Designing an antibody Fv against a DUF3299 domain-containing protein

This site on the DUF3299 domain-containing protein of Phaeodactylibacter xiamenensis mixes aromatic and aliphatic side chains with loops of small residues whose backbone is within reach. A binder must cover the oily surfaces without stranding polar groups away from water. All structures and outcomes here are computed rather than measured, so read every effect on binding as a prediction.

Target sequence: MLNRYCFTLLICLTAFLANAQETIDWKLLSKVKFRTDYIEDLGAYYMKPKFSKEVEAYQGKEVILSGYFIPFNEQKMFFILSRYPLSSCYFCGAAGPESVVELQLKPEAVRRFRMDEQLTFKGKLTLNVNDIDHCNYILKNAEPYEP

Starting design: VH: EVQLVQSGPELKKPGASVKVSCKASGYTFTIYNINWVRQAPGQGLEWMGWIITLIGKPTYADDFKGRFVFSLDTSVSTAYLQISSLKAEDTAVYYCERAGWDSNWGQGTLVTVSS VL: DIQVTQSPSSLSASVGDRVTITCITSTDTEFKPNWYQQKPGKVPKLLISGADVLQPGVPSRFSGSGSGTDFTLTISSLQPEDVATYYCLQKGLKGQTFGQGTKVEIK

The predicted pose of the binder on its target:
């Protein structure tokens, strides 16, 4: 009887700790290196990411990330969550490509967010190595998150 | 292919104004900022400022607040540098550059200010 | 604004020599600098972004390193076509700053 309660407590504790471990930050996402590489299929060079093992451990996992919301094109659904505000972000040349996440919102999560609004999103982290039409970090099925 | 094509050289007298254009092609103009860089004859590169193309908001380096104005026409993917009340020391090559971790430079526009 | 000092302001070296150029910034902005090459009469060319990422088509003899406020461009074996002025560009939240440049010549 005592061993059953101890085992149940351990299972509950590990589940609780697992939920806390899915919040990520920009310091984690900065654990990536870039190398210019030739992509034969495109006949062009590409600045290819090499993700660390720590970052790769989050591939395909539900994560929570906070940053600055930048709606580059609402009709084409091109939305960015950035470590830095628009004036200092990757697209102004200040920060590197690791400082942006492409937000692919759930349809029901699409609403008018303000430019440079500091927001928290939940979604499935996807590490993009080879698709030059998308950011290196993608948050799929993303939605606003309030802790 | 990304290209930035600048307007041709200008010869101006002191007190006049000049407007340099920078036409971008090969990418979505409003995603990346445009930098303006000055190089006086025999001198180094000077960052003049940038314009945030998404919202049309300029930022100027301290030495370029006043007579220097950045603007855009997004319908033709073009950035502009206007210099008013030209002085002899404004004689320089003026470059536009698309911001980013890959960079593309215009060919430069020589502005000569002399009596 | 951020001050950026390159060292040396000029140098003369022989073909095959290792050349080192330093870029020291007045403050750590968290952003890593770019390195540019400008050959006489030409448009500046980006060599390295983010302190250490080589641009396409740049020979592997070029490399960048550093962190914080101290950054280095290295040419492992100087070639005649490397005669140019080299600039570091430090990035910041409120703007950017070029170093004064380093002129590299062949003896």
């Amino acid at each position: 009887m005592l061993n059953r309660y101890c085992f149940t407590l351990l299972i509950c504790l590990t589940a609780f700790l697992a939920n806390a471990q899915e919040t990520i930050d920009w310091k984690l996402l900065s654990k990536v290196k870039f190398r210019t590489d030739y992509i034969e299929d495109l006949g062009a060079y590409y600045m290819k990411p090499k993700f660390s093992k720590e970052v790769e451990a989050y591939q395909g996992k539900e994560v929570i990330l906070s940053g600055y919301f930048i709606p580059f094109n609402e009709q084409k659904m091109f939305f960015i969550l950035s470590r830095y505000p628009l004036s200092s972000c990757y697209f102004c040349g200040a920060a590197g490509p690791e400082s942006v996440v492409e937000l692919q919102l759930k349809p029901e999560a699409v609403r008018r967010f303000r430019m440079d609004e500091q927001l928290t999103f939940k979604g499935k982290l996807t590490l993009n190595v080879n698709d030059i039409d998308h950011c290196n970090y993608i948050l799929k099925n993303a939605e606003p998150y309030e802790p | 292919e990304v290209q930035l094509v600048q307007s041709g050289p200008e010869l101006k007298k002191p007190g006049a104004s000049v407007k340099v254009s920078c036409k971008a092609s090969g990418y979505t103009f409003t995603i990346y900022n445009i930098n303006w860089v000055r190089q006086a004859p025999g001198q180094g590169l000077e960052w003049m400022g940038w314009i945030i193309t998404l919202i049309g908001k300029p930022t100027y380096a301290d030495d370029f607040k006043g007579r220097f104005v950045f603007s855009l026409d997004t319908s033709v993917s073009t950035a502009y540098l206007q210099i008013s009340s030209l002085k002899a020391e404004d004689t320089a090559v003026y470059y536009c550059e698309r911001a980013g971790w890959d960079s593309n430079w215009g060919q430069g526009t020589l502005v000569t200010v002399s009596s | 604004d951020i001050q950026v000092t390159q060292s040396p302001s000029s140098l003369s070296a022989s073909v095959g020599d290792r050349v080192t150029i330093t870029c020291i910034t007045s403050t750590d902005t968290e952003f890593k600098p770019n390195w540019y090459q400008q050959k006489p009469g030409k448009v500046p060319k980006l060599l390295i972004s983010g302190a250490d990422v080589l641009q396409p088509g740049v020979p592997s003899r070029f490399s960048g390193s550093g962190s914080g406020t101290d950054f280095t461009l290295t040419i492992s074996s100087l070639q005649p076509e490397d005669v140019a002025t080299y600039y570091c560009l430090q990035k910041g939240l409120k703007g950017q700053t070029f170093g004064q440049g380093t002129k590299v010549e062949i003896k």

Numbering runs sequentially along each chain, without an antibody scheme. Binder residues are marked heavy or light, and unmarked residues belong to the target. At the start, the heavy chain covers F72, F78, L86, F91 and C92, the light chain meets F34, T36, Y45 and Y84, and both reach M47.

How would you characterise the impact of heavy I52→T with light L54→A, G92→Y and L93→I on the bound state?

Result: The modelled bound state is essentially unaltered, so the start remains the running best. The smaller heavy T52 keeps L86 but loses S87, while light I93 adds contact with Y84 and S88. Light A54 retains the backbone hydrogen bond to T36, and light Y92 finds no steady partner. Gains and losses may cancel.

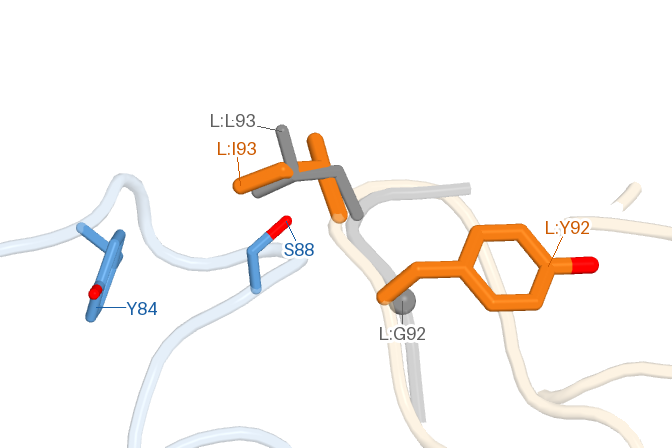
Light L93→I and G92→Y near Y84 and S88, with old side chains gray, new ones orange and target residues blue. Here and below, any dashes link polar atoms that lie close in one sampled model; the text follows the consensus of the predictions, so the two can differ.

Is the variant combining heavy N33→D with light F31→W, P56→F and L93→Y worth pursuing for binding?

Result: No, it is predicted to bind worse and is dropped. Light W31 adds S88 and heavy W50 gains C92, but light F56 loses T36 and light Y93 loses the backbone hydrogen bond to S88. Heavy D33 keeps its contacts while placing a charge beside F91 and C92, another possible cost.

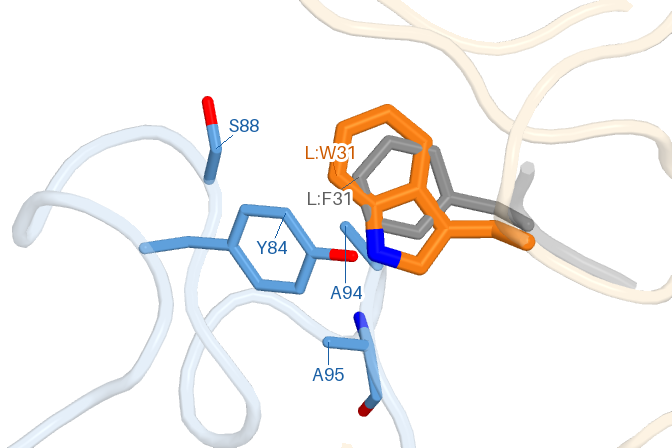
Light F31→W beside Y84, S88, A94 and A95.

Does the variant carrying heavy N33→V, I55→W and A99→E with light K91→F gain or lose affinity?

Result: It loses a great deal of predicted affinity and is discarded. No reliable bound arrangement emerges, so contacts cannot explain the loss. Plausible causes include a charged glutamate where heavy A99 sits against C92, and removal of the lysine at light 91 that hydrogen-bonds to the G93 backbone.

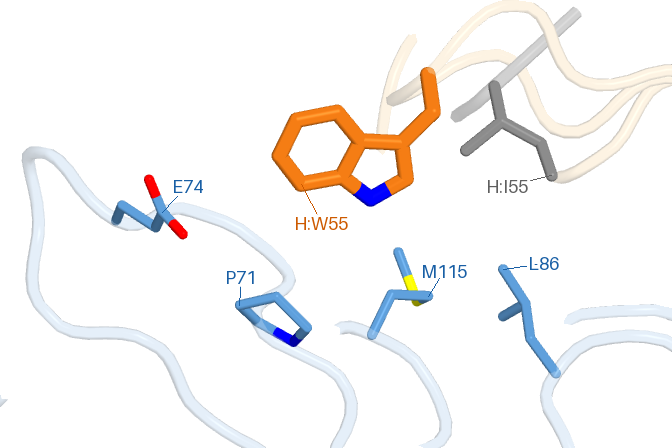
Heavy I55→W with P71, E74, L86 and M115.

Could you tell me whether heavy I55→T loses or gains affinity relative to the running best?

Result: Neither gain nor loss is predicted, and isoleucine stays. This CDR-H2 position trades contact with L86 for contact with M115, suggesting that it tolerates a smaller, more polar side chain.

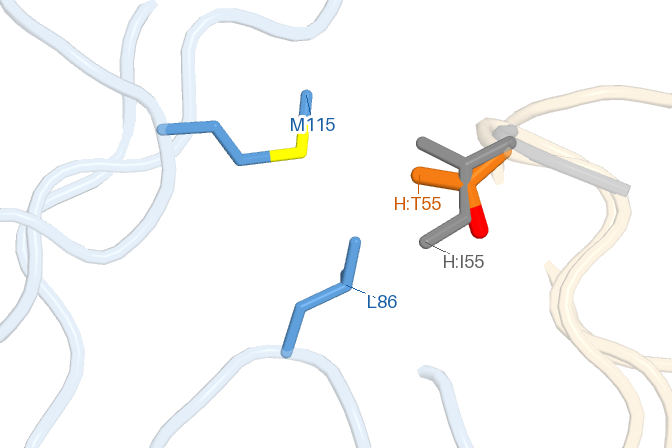
Heavy I55→T beside L86 and M115.

What is your verdict on light L93→F: a help, a hindrance, or neither for binding?

Result: A predicted help, and this variant becomes the running best. Leucine at this CDR-L3 position offers only a backbone hydrogen bond to S88. Phenylalanine lies against Y84 and S88, although that bond is absent from this model. Its flat, nonpolar ring probably covers the surface beside the tyrosine more fully.

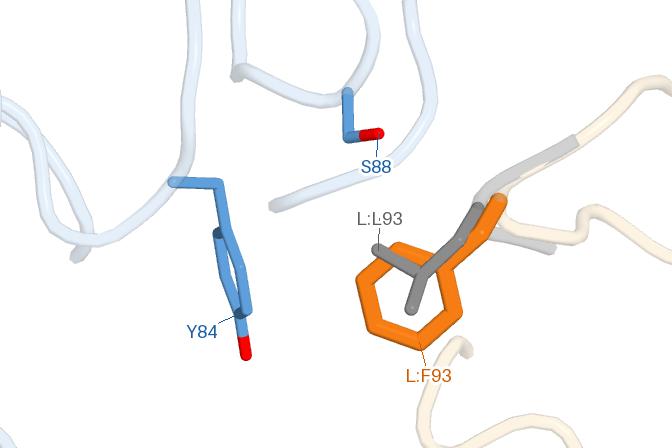
Light L93→F beside Y84 and S88.

What do you predict for complex formation with heavy T30→Y and L54→Q plus light L54→M and P56→M?

Result: Complex formation is predicted to be disfavoured, and none is kept. Heavy Y30 gains contact with F72 and a hydrogen bond to N73, but light M56 loses T36 and light K91 loses its close fit against G93. Light M54 keeps its backbone bond. Heavy Q54 still meets F72, L86 and M115, an oily setting that may suit an amide poorly.

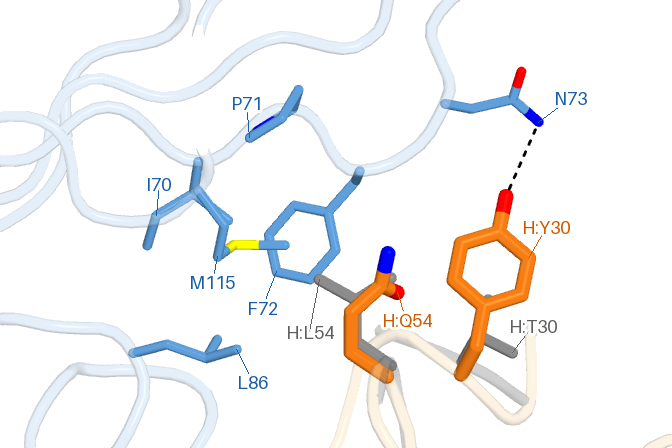
Heavy L54→Q and T30→Y near F72, N73, L86 and M115.

How does heavy I52→L affect the bound state?

Result: The modelled bound state is about as stable as before, so isoleucine stays. Both isomers rest against L86 and S87, and the position of the branch seems to matter little.

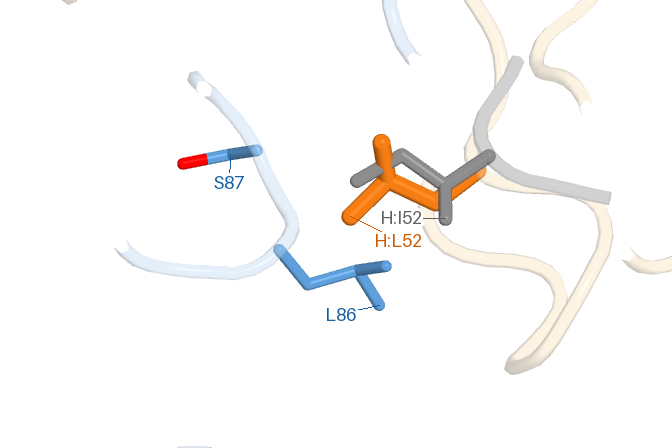
Heavy I52→L beside L86 and S87.

Is heavy I31→F and L54→R with light V53→I and F93→L a combination worth pursuing?

Result: No, predicted binding is far worse, and it is dropped. The model cannot place the binder with confidence, so any explanation is tentative. Heavy R54 would bring charge to the nonpolar patch of F72, L86 and M115, and heavy F31 might crowd F72, F78 and F91. Light L93 also reverses the earlier gain.

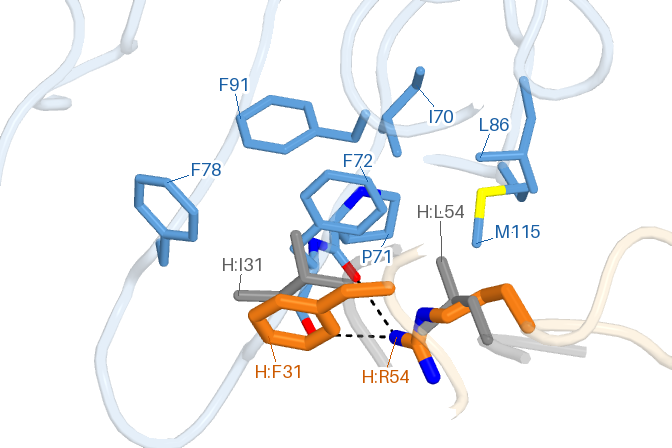
Heavy L54→R and I31→F with F72, F78, L86, F91 and M115.

Is affinity gained or lost with heavy I31→M, L54→F and G100→Y plus light E30→D?

Result: Predicted affinity falls sharply, and the running best stands. Heavy M31 keeps its aromatic partners, heavy Y100 settles against Y90, and light D30 still hydrogen-bonds to Y84. However, heavy F54 loses F72, heavy Y32 loses F91 and heavy I55 loses L86, while light K91 shifts its contacts toward A94. The added bulk may disturb the fit of neighbouring loops.

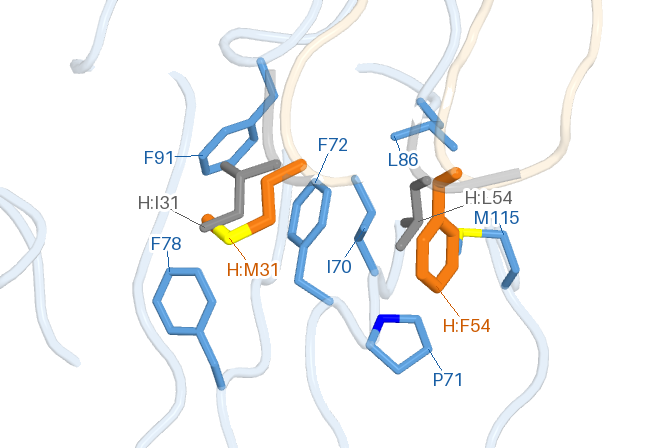
Heavy L54→F and I31→M near F72, F78, L86, F91 and M115.

Could you say whether heavy I31→M, W50→Q and W101→F with light F93→I loses or gains affinity against the running best?

Result: It loses affinity in the prediction and is set aside. Heavy M31 loses F91, heavy I55 loses L86, and light I93 leaves Y84 and only grazes S88. Heavy F101 keeps M47, Y90, G96 and P97 but, lacking tryptophan's ring NH, gives up the hydrogen bond to the A95 backbone. Heavy 50 remains marginal. No single loss can be blamed.

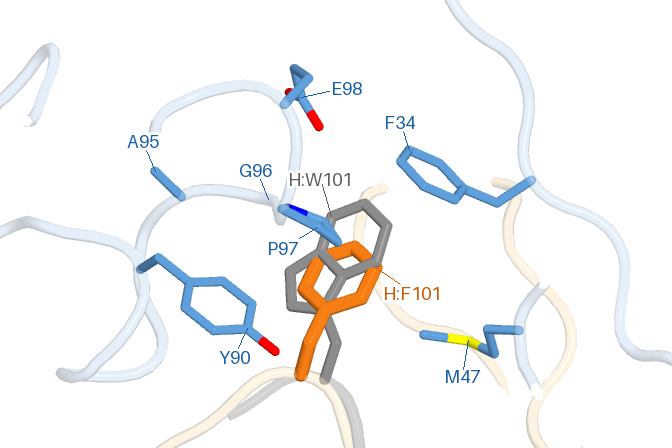
Heavy W101→F with M47, Y90, A95, G96 and P97.

Is light Q55→G a help, a hindrance, or neither for binding?

Result: A help, as modelled, and it joins light F93 in the running best. The contacts do not explain why. Glutamine only brushes T36 and M47, glycine brushes T36 alone, and neighbouring light P56 loses T36. Glycine's backbone freedom might let CDR-L2 sit with less strain.

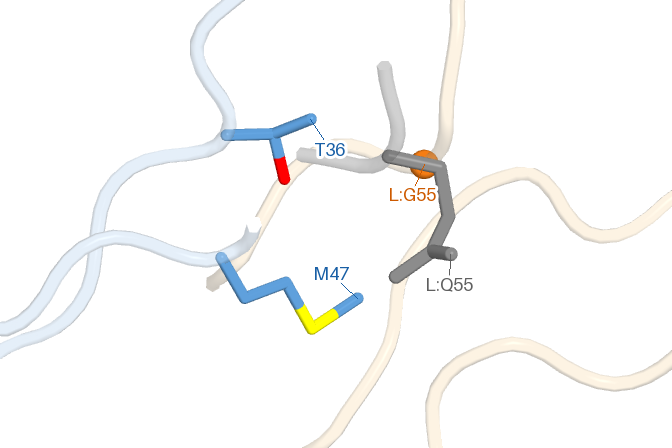
Light Q55→G beside T36 and M47.

What outcome do you predict for light F31→V on complex formation?

Result: Complex formation is predicted to be disfavoured, so phenylalanine stays. Its ring spans Y84, A94 and A95, whereas valine reaches only A94, and light E30 also loses its hydrogen bond to Y84. Valine appears too short to bridge these parts of the target.

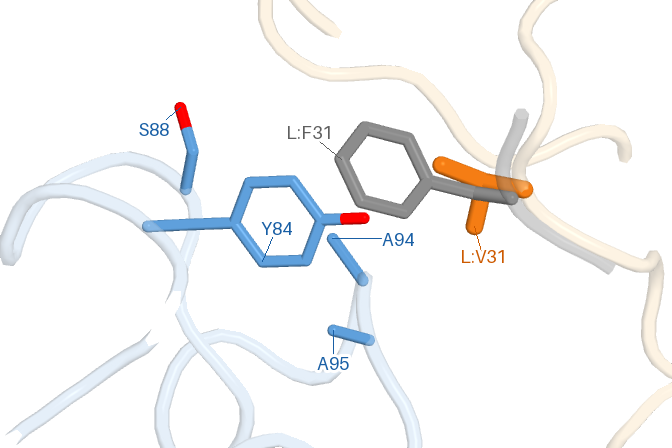
Light F31→V beside Y84, S88, A94 and A95.

How would you describe the impact of heavy N33→S, I55→T, W101→F and D102→N on the bound state?

Result: The modelled bound state is stabilised, and all four mutations enter the running best. In CDR-H3, heavy F101 keeps M47 but leaves tryptophan's site at Y90, A95, G96 and P97 for T36, Y45 and Y46, while the now neutral heavy N102 skims Y45. Heavy S33 preserves the backbone hydrogen bond with F91, heavy T55 makes only faint contact, and heavy I52 loses S87. The tyrosine-bearing strand may suit a phenyl ring, but heavy W101→F also appears in an earlier, losing variant without this shift, so it cannot take the credit alone.

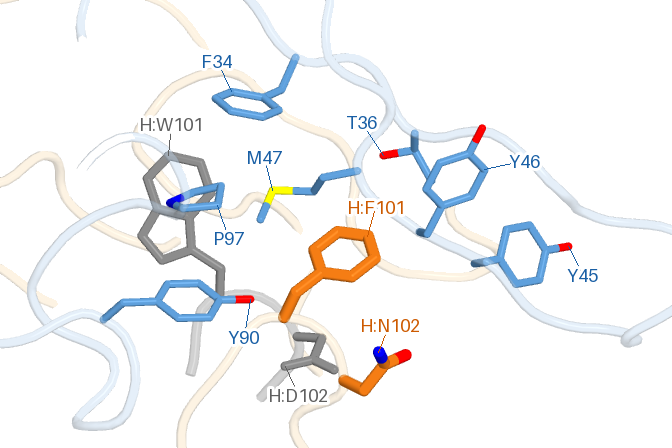
Heavy W101→F and D102→N with T36, Y45, Y46, M47 and Y90.

Is the heavy S33→T variant worth pursuing for binding?

Result: Not for binding, which is predicted to be about the same, so serine stays. Both residues touch C92 and bond backbone to backbone with F91, an interaction to which an extra methyl group presumably adds little.

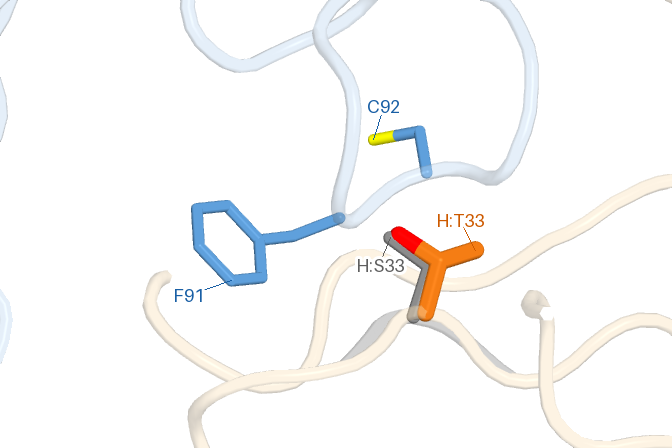
Heavy S33→T beside F91 and C92.

Does the variant with heavy T30→R and N102→E plus light F31→M and L54→Q gain or lose affinity?

Result: It suffers a large predicted loss and is discarded. Light M31 loses A95, and heavy F101 loses Y45 and Y46, although heavy I52 gains S87 and C92. Heavy R30 and E102 remain peripheral, and light Q54 keeps its backbone bond. The charge at heavy 102 may unsettle the adjacent ring, though that effect is not isolated.

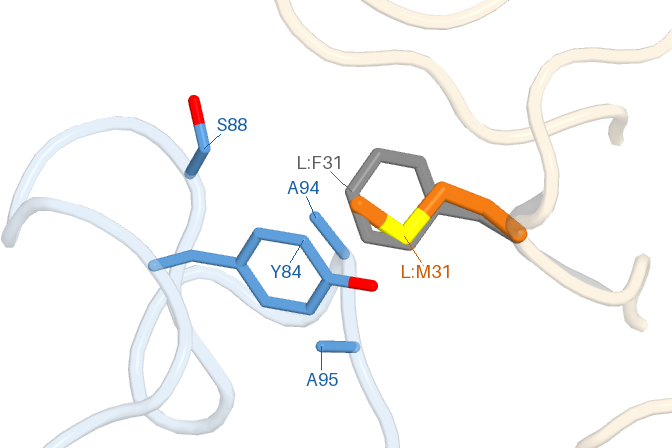
Light F31→M beside Y84, S88, A94 and A95.

Can you tell whether light L54→G loses or gains affinity relative to the running best?

Result: Neither, in the prediction, and leucine stays. The hydrogen bond to T36 comes from the binder's backbone and survives removal of the side chain, which probably explains the tolerance.

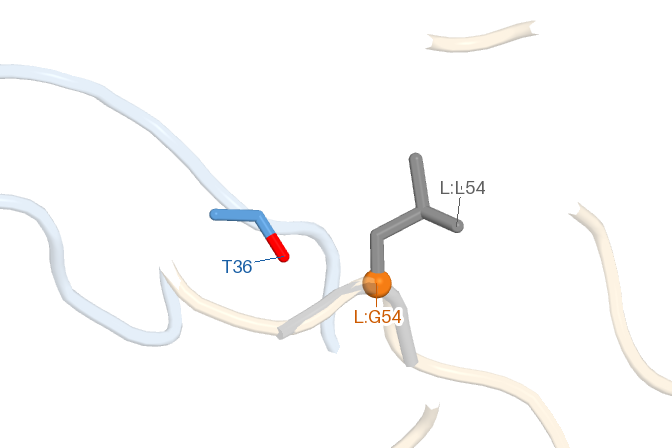
Light L54→G beside T36.

The best design overall carries heavy N33→S, I55→T, W101→F and D102→N with light Q55→G and L93→F. It is predicted to bind far better than the start, with a confidently modelled interface.

Final design: VH: EVQLVQSGPELKKPGASVKVSCKASGYTFTIYSINWVRQAPGQGLEWMGWIITLTGKPTYADDFKGRFVFSLDTSVSTAYLQISSLKAEDTAVYYCERAGFNSNWGQGTLVTVSS VL: DIQVTQSPSSLSASVGDRVTITCITSTDTEFKPNWYQQKPGKVPKLLISGADVLGPGVPSRFSGSGSGTDFTLTISSLQPEDVATYYCLQKGFKGQTFGQGTKVEIK

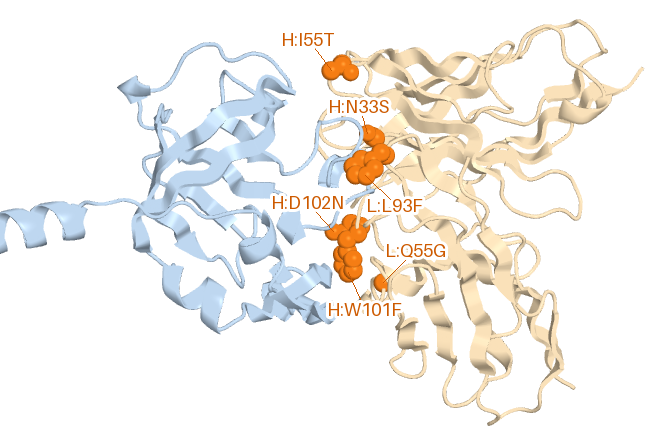
The whole final complex, with the target pale blue, the binder pale orange and side chains that differ from the start as orange spheres.

For this target, the predictions favour rings of the right size over its tyrosines. Light F31 and F93 flank Y84, each supported by a single mutation, and heavy F101 meets Y45, Y46 and M47 when accompanied by heavy S33, T55 and N102. Glycine is favoured at light 55. Aliphatic residues carry much of the remaining modelled interface: heavy I31 and L54 around F72, heavy A99 at C92, and light V53 at F34 and M47. Light K91 supplies a hydrogen bond to the G93 backbone.

Heavy 33 and light 54 bond through their backbones and allow some variety, with serine or threonine at the former and leucine or glycine at the latter. Heavy 52 and 55 also tolerate modest changes. The predictions argue against shrinking light F31 and, less firmly because those mutations come in groups, against polar or bulkier residues at heavy 54, new charges beside F91 and C92, and added bulk at heavy 99, heavy 100 or light 56.